Interviewer: The target is the ribonuclease VapC from an Actinomycetes bacterium: MRVYCDANILLKRVLNEPDSADIESRLEQLLLENAELLSSQITQVEVERTMRRVAGMRQPLQVESALGQVTLVDLKEPVFQNAADVPYRYLTALDAIHVATAFTVSADLVLTLDKQMRAACEELGMAVGP

The starting nanobody is: QVQLVESGGGLVQPGGSLRLSCAASGSIAGATVVGWYRQAPGEQRESVASMFRGGSALYADSVKGRFTISRDNAKNTVALQMNSLKPEDTAVYYCHANFRERGQIVKYWGQGTQVTVSS

Structure prediction before any mutation:
Amino acid sequence: MRVYCDANILLKRVLNEPDSADIESRLEQLLLENAELLSSQITQVEVERTMRRVAGMRQPLQVESALGQVTLVDLKEPVFQNAADVPYRYLTALDAIHVATAFTVSADLVLTLDKQMRAACEELGMAVGP
Amino acid sequence: QVQLVESGGGLVQPGGSLRLSCAASGSIAGATVVGWYRQAPGEQRESVASMFRGGSALYADSVKGRFTISRDNAKNTVALQMNSLKPEDTAVYYCHANFRERGQIVKYWGQGTQVTVSS
Repeated sequence: MRVYCDANILLKRVLNEPDSADIESRLEQLLLENAELLSSQITQVEVERTMRRVAGMRQPLQVESALGQVTLVDLKEPVFQNAADVPYRYLTALDAIHVATAFTVSADLVLTLDKQMRAACEELGMAVGP
Repeated sequence: QVQLVESGGGLVQPGGSLRLSCAASGSIAGATVVGWYRQAPGEQRESVASMFRGGSALYADSVKGRFTISRDNAKNTVALQMNSLKPEDTAVYYCHANFRERGQIVKYWGQGTQVTVSS
């Protein structure tokens, strides 16, 4: 089972927020069931920049923890073309890249808290959680 | 209720081409997304291509540049042109159409058509 995780989902592994425990437990359960956790190369940038902003300095161990056991999909031509073709006008470029990457790799499940990303993924026929 | 019936599957040699067609019993003009999935033996079902109502199309990495999805709303058909076929494309191909009704996605699936790519 291929599970695509956006940056905000993965950041719950290292940020102490009200939903962090539930999301972290969800990711652990999926890994125990031998799910392949996937994200984008852009996710590394998002996680690094968020951790640097929150902590005031680089957080390489926290970034490594957030991205642990996650395969980062390269930003190659099929992803670019699919991202440009996602028609939701109000999606940010980053969200369009996530939706396109999940579709391009045939993800079975997308984990996101973003309502617009959820809507796009569901229309494409991908299951969405948490 | 919409029913979807696929046709055009069969046996083809590697490097060959097939055109799959999906006929709908009702209008697909209102479908937000139409598309194709496939399932190989022992594998999970995977998306192949999807087309939004406005005509933008997305393709899985494994088929990009080889497959082309199209829709004809007047004829209520969806097609998948498959070129440069490989043994890895061997699967049952399913047509689907998605509608949004009161904020919910309603999904319709065809029965599937077998595509076999073999020498």

How does it sit?

Designer: It binds side-on in the model, using framework as well as CDRs. Numbering each chain sequentially, the binder's F52 and L58 in CDR2 cover a hydrophobic target patch of V86, P87, F103 and L124. CDR1 and CDR3 gather around the target's helical E123, while framework residues reach its P78, Q81, N82 and S106. All structures and binding outcomes here are predictions, with no measurements behind them.

Interviewer: What about H to V at position 96, a CDR3 residue with no steady target contact?

Designer: That is expected to enhance affinity, and the variant becomes the current lead. Valine makes no steady contact either, so the interface doesn't explain the gain.

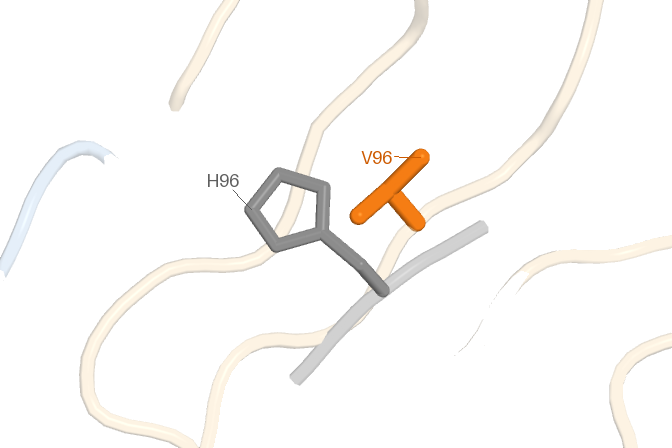
The H to V swap at position 96, with no target residue close enough to draw; close-ups show old side chains in gray, new ones in orange and target residues in blue. Here and below, any dashes link polar atoms that lie close in one sampled model; the text follows the consensus of the predictions, so the two can differ.

Interviewer: And F to V at position 52? This CDR2 ring lies against the target's P87, Y88 and L124.

Designer: Predicted affinity drops sharply, and the variant has no reliable pose. Valine is probably too short to cover that surface.

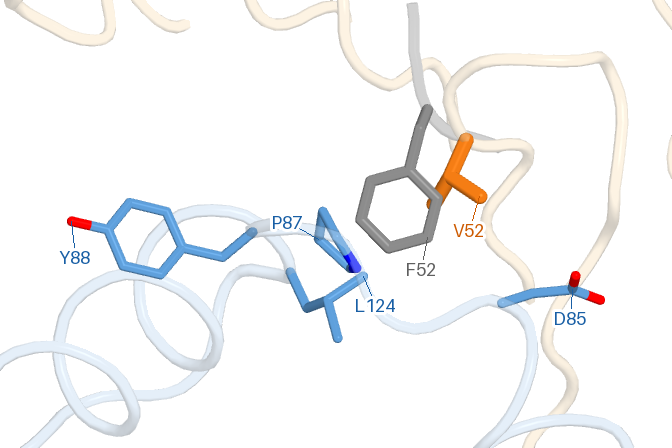
The F to V swap at position 52, with target D85, P87, Y88 and L124.

Interviewer: In CDR3, what does I to Q at position 105 do? The isoleucine rests on the target's E122 and E123.

Designer: The swap is expected to reduce affinity. Glutamine only grazes those glutamates, and the binder's K64 loses its hydrogen bond to target N82. In this setting, isoleucine may fit their carbon stems better.

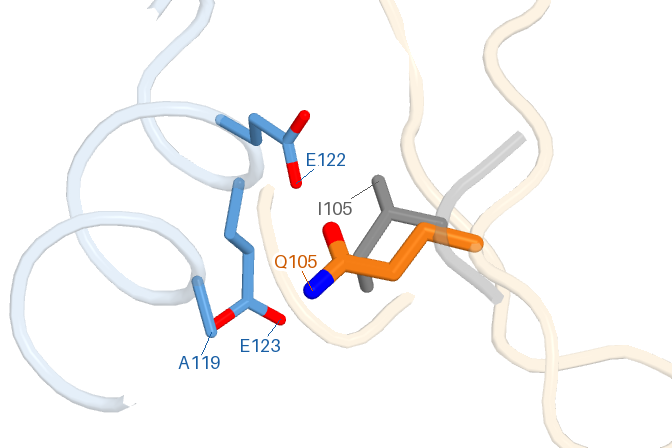
The I to Q swap at position 105, old binder overlaid on the new pose, with target A119, E122 and E123.

Interviewer: Take L to V at position 58, where the leucine nestles among the target's N82, D85, V86, F103 and L124.

Designer: Weaker binding is predicted. Valine keeps only N82 and F103. It is hydrophobic but a carbon shorter, and apparently cannot fill the site.

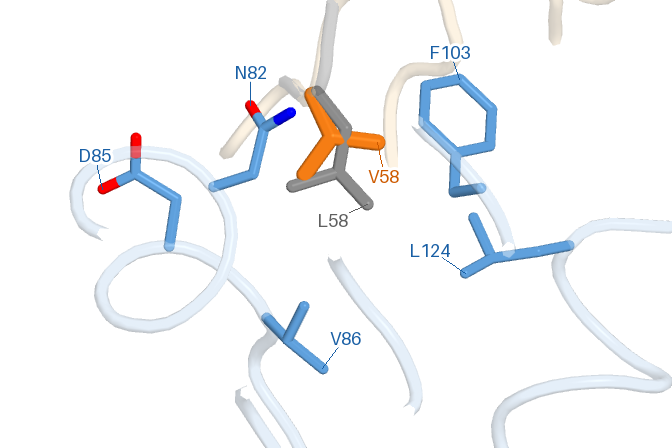
The L to V swap at position 58, with target N82, D85, V86, F103 and L124.

Interviewer: How about A to S at position 29 in CDR1, which has no lasting contact with the target?

Designer: This one is expected to enhance affinity, so it joins V96 in the current lead. Serine also stays off the target. An effect on loop shape is possible, but the contacts offer no explanation.

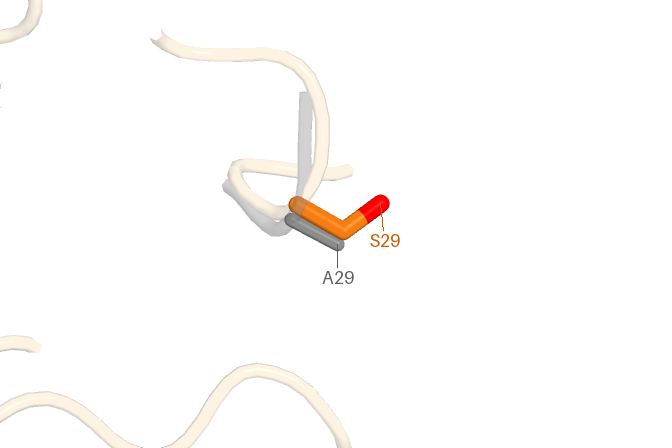
The A to S swap at position 29, with no target residue close enough to draw.

Interviewer: What happens with F to N at position 52, replacing the ring against the target's P87, Y88 and L124?

Designer: It is expected to reduce affinity greatly, and no convincing pose emerges. A small polar amide is probably a poor cover for proline and leucine.

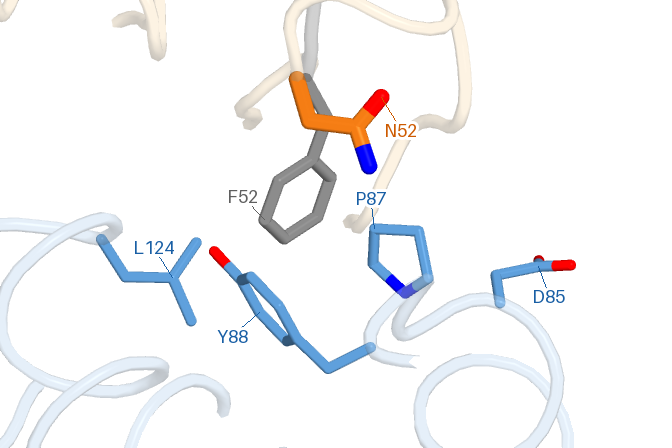
The F to N swap at position 52, overlaid on the earlier pose, with target D85, P87, Y88 and L124.

Interviewer: Consider V to L at position 33. This CDR1 valine touches the target's E123 and L124.

Designer: Predicted affinity falls. Leucine keeps L124 but loses E123, as does the binder's T32, and its Q44 and R45 let go of target R2. The binder's D61 and K64 gain hydrogen bonds to target T104 and Q81, so the extra bulk seems to shift the whole nanobody.

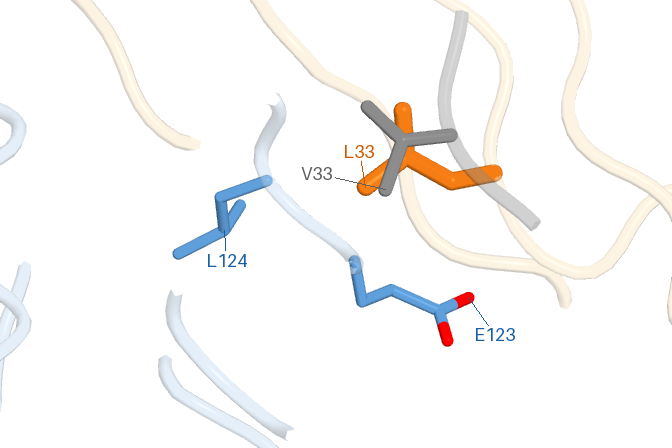
The V to L swap at position 33, with target E123 and L124.

Interviewer: And V to S at position 33, starting from the same valine against target E123 and L124?

Designer: That is expected to enhance affinity greatly, and the current lead now carries S29, S33 and V96. Serine still touches L124 and hydrogen-bonds to the backbone of E123. The binder's T32 bonds to that backbone too, while its N98 stops doing so, and its F52 trades target Y88 for E123. A smaller residue may let CDR1 settle against the helix end, though this variant can't separate size from hydrogen bonding.

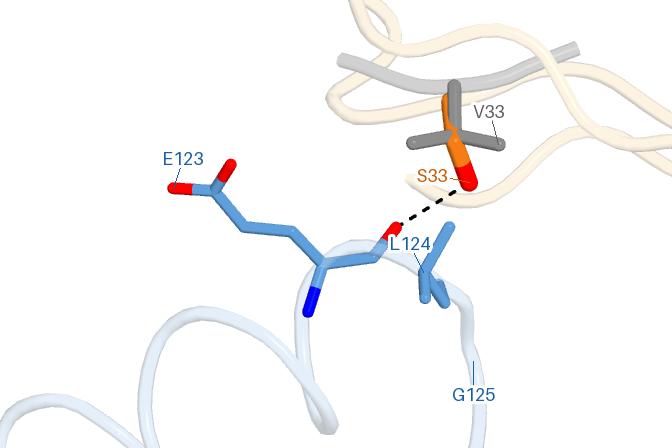
The V to S swap at position 33, with target E123, L124 and G125.

Interviewer: What of S to R at position 50, the CDR2 serine lying against the target's F103?

Designer: A large loss of affinity is predicted. Arginine keeps F103, reaches L124 and bonds to its backbone. But the binder's T32 and S47 lose their bonds to the backbone of target E123 and F103, and its S33 leaves L124. The long, charged side chain probably crowds its neighbours out of place.

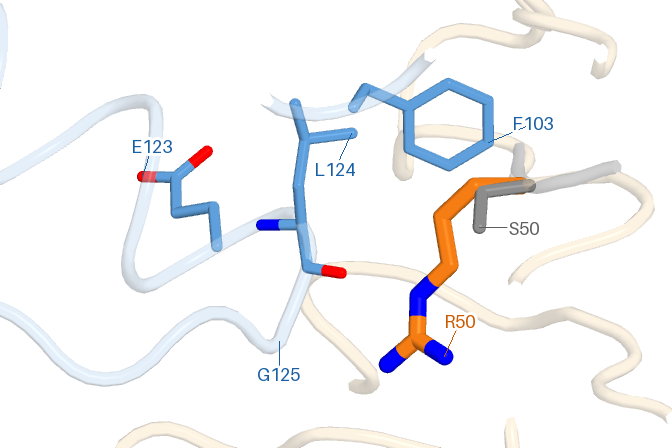
The S to R swap at position 50, with target F103, E123, L124 and G125.

Interviewer: How does L to N at position 58 fare, given leucine's contacts with target N82, D85, V86, F103 and L124?

Designer: It is expected to reduce affinity sharply, leaving no dependable pose. Asparagine resembles leucine in shape, which suggests that the site needs hydrophobic character too.

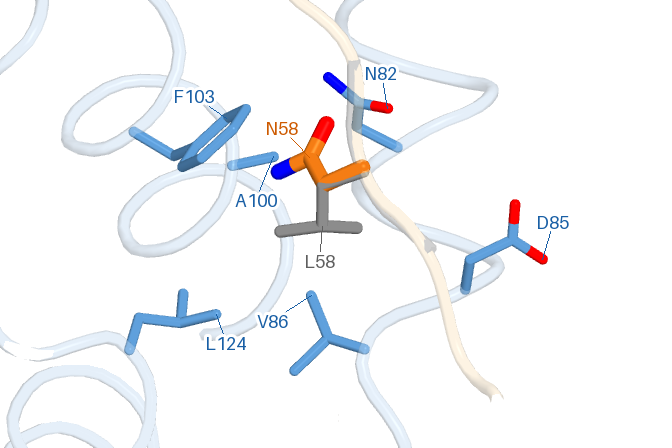
The L to N swap at position 58, overlaid on the earlier pose, with target N82, D85, V86, A100, F103 and L124.

Interviewer: What about I to Q at position 105 in the current lead, where isoleucine touches only the target's E122?

Designer: This time predicted affinity is essentially unchanged, and I105 stays. Glutamine lies against E122 and hydrogen-bonds to the backbone of target E122 and M126. Those bonds may offset the cost seen earlier, so a swap's effect can depend on the rest of the binder.

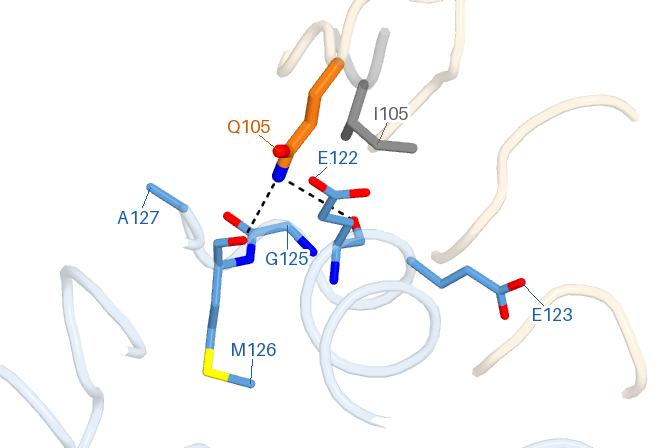
The I to Q swap at position 105, with target E122, E123, G125, M126 and A127.

Interviewer: Take L to R at position 58, the leucine seated between the target's N82, D85, V86, F103 and L124.

Designer: Binding is predicted to be much weaker, with no trustworthy pose. The target's acidic D85 is nearby, but burying a bulky charge among hydrophobic residues likely costs more than a salt bridge could repay.

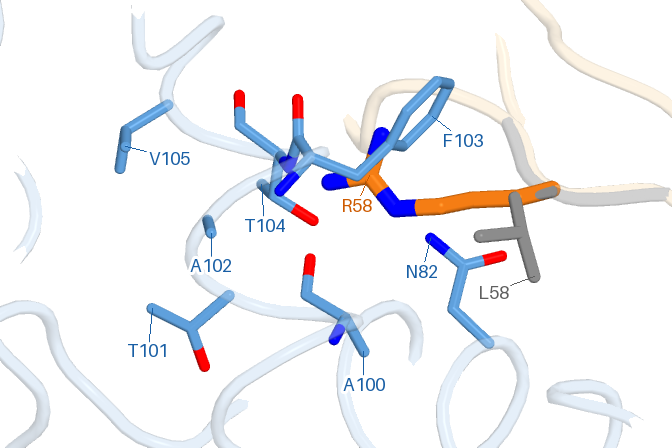
The L to R swap at position 58, overlaid on the earlier pose, with target N82 and A100 through V105.

Interviewer: And F to L at position 52? The ring now meets the target's P87, E123 and L124.

Designer: The swap is expected to reduce affinity. Leucine keeps those partners, but the binder's S33 loses target L124, and its L58 loses D85 and V86. Leucine seems hydrophobic and large enough to preserve a pose, unlike valine or asparagine, while the broad ring may better support the surrounding fit.

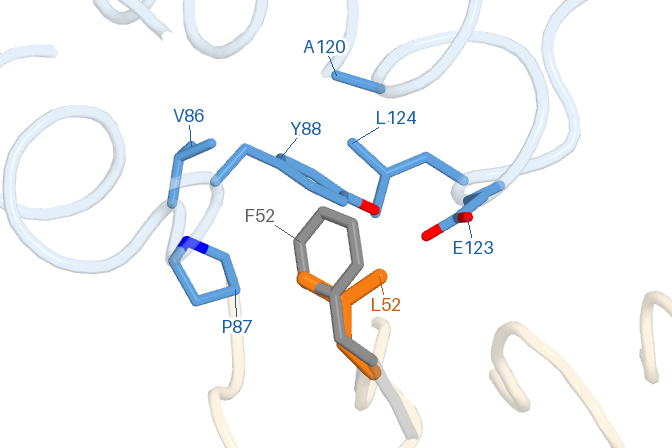
The F to L swap at position 52, with target V86, P87, Y88, A120, E123 and L124.

Interviewer: What does L to S at position 58 do to leucine's hold on target N82, D85, V86, F103 and L124?

Designer: Predicted affinity falls steeply, and the pose becomes uncertain. Serine offers neither bulk nor hydrophobic surface, and the other swaps here suggest both matter.

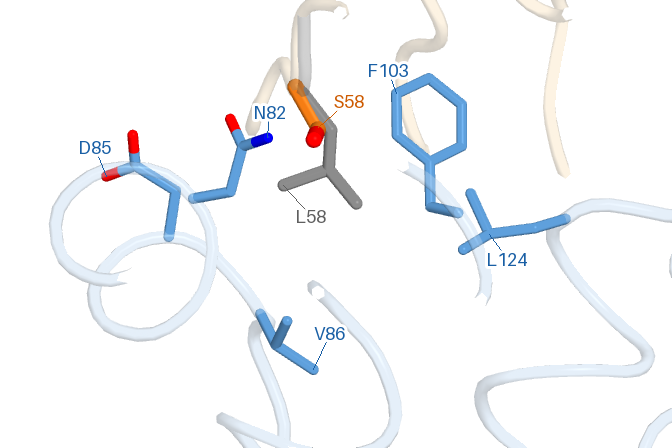
The L to S swap at position 58, overlaid on the earlier pose, with target N82, D85, V86, F103 and L124.

Interviewer: How about Y to M at position 59, whose backbone in CDR2 hydrogen-bonds to the target's N82?

Designer: Affinity is expected to stay about the same, so Y59 remains. Methionine keeps the bond, probably because it doesn't depend on the side chain. The binder's S47 loses hydrogen bonds to target F103 and S106 at no evident cost.

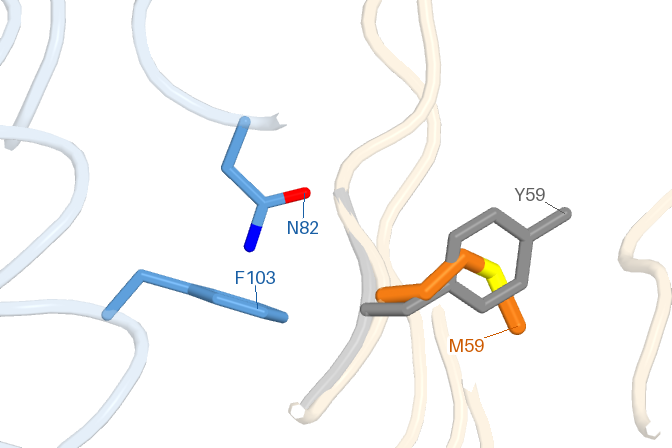
The Y to M swap at position 59, with target N82 and F103.

Interviewer: And S to G at position 33, where serine bonds to the target's E123 backbone and touches L124?

Designer: No real change in affinity is predicted, and S33 stays. Glycine only brushes E123, and the binder's T32 and S47 lose hydrogen bonds. Meanwhile its Q44 bonds to target R2, and its F52 gains Y88 and A120. Since glycine matches serine, valine trails and leucine trails further, small size probably matters more than the hydroxyl.

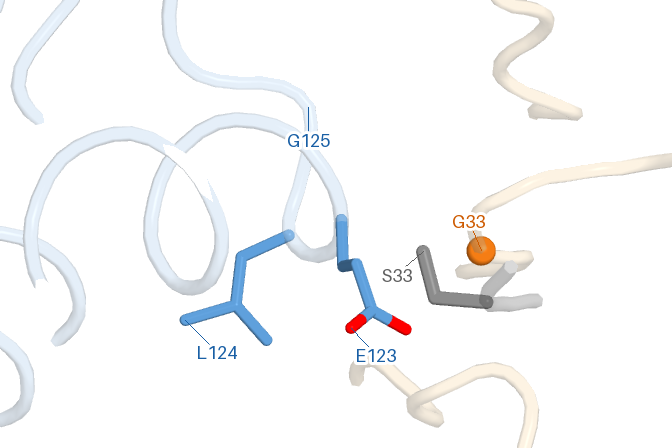
The S to G swap at position 33, with target E123, L124 and G125.

Interviewer: Which design comes out best overall?

Designer: The one with A to S at position 29, V to S at position 33 and H to V at position 96. It has a confidently modelled interface and is expected to bind far better than the start: QVQLVESGGGLVQPGGSLRLSCAASGSISGATSVGWYRQAPGEQRESVASMFRGGSALYADSVKGRFTISRDNAKNTVALQMNSLKPEDTAVYYCVANFRERGQIVKYWGQGTQVTVSS

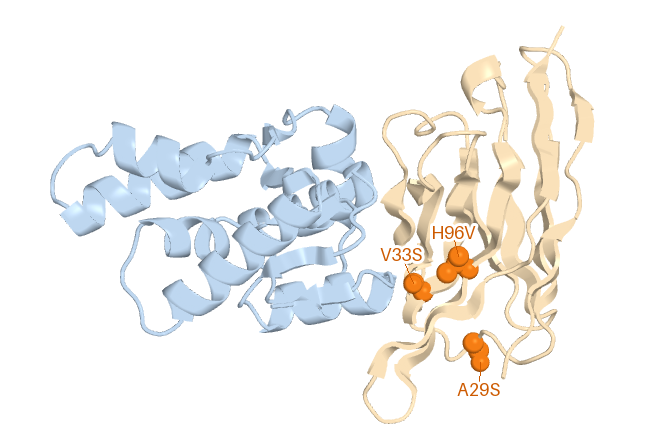
The final complex, target pale blue and binder pale orange, with side chains that differ from the start as orange spheres.

Interviewer: So what does this target want from a binder?

Designer: The predictions favor a hydrophobic centre in CDR2: phenylalanine at 52 over the target's P87 and L124, and leucine at 58 against its V86, F103 and L124. Beside that, they favor a small residue at 33, serine or glycine, facing target E123. Serine at 29 and valine at 96 help without steady contact. Position 59 tolerates methionine, and 105 accepts glutamine only in the later design. They argue against shorter or polar replacements at 52 and 58, added bulk at 33, and arginine at 50 or 58.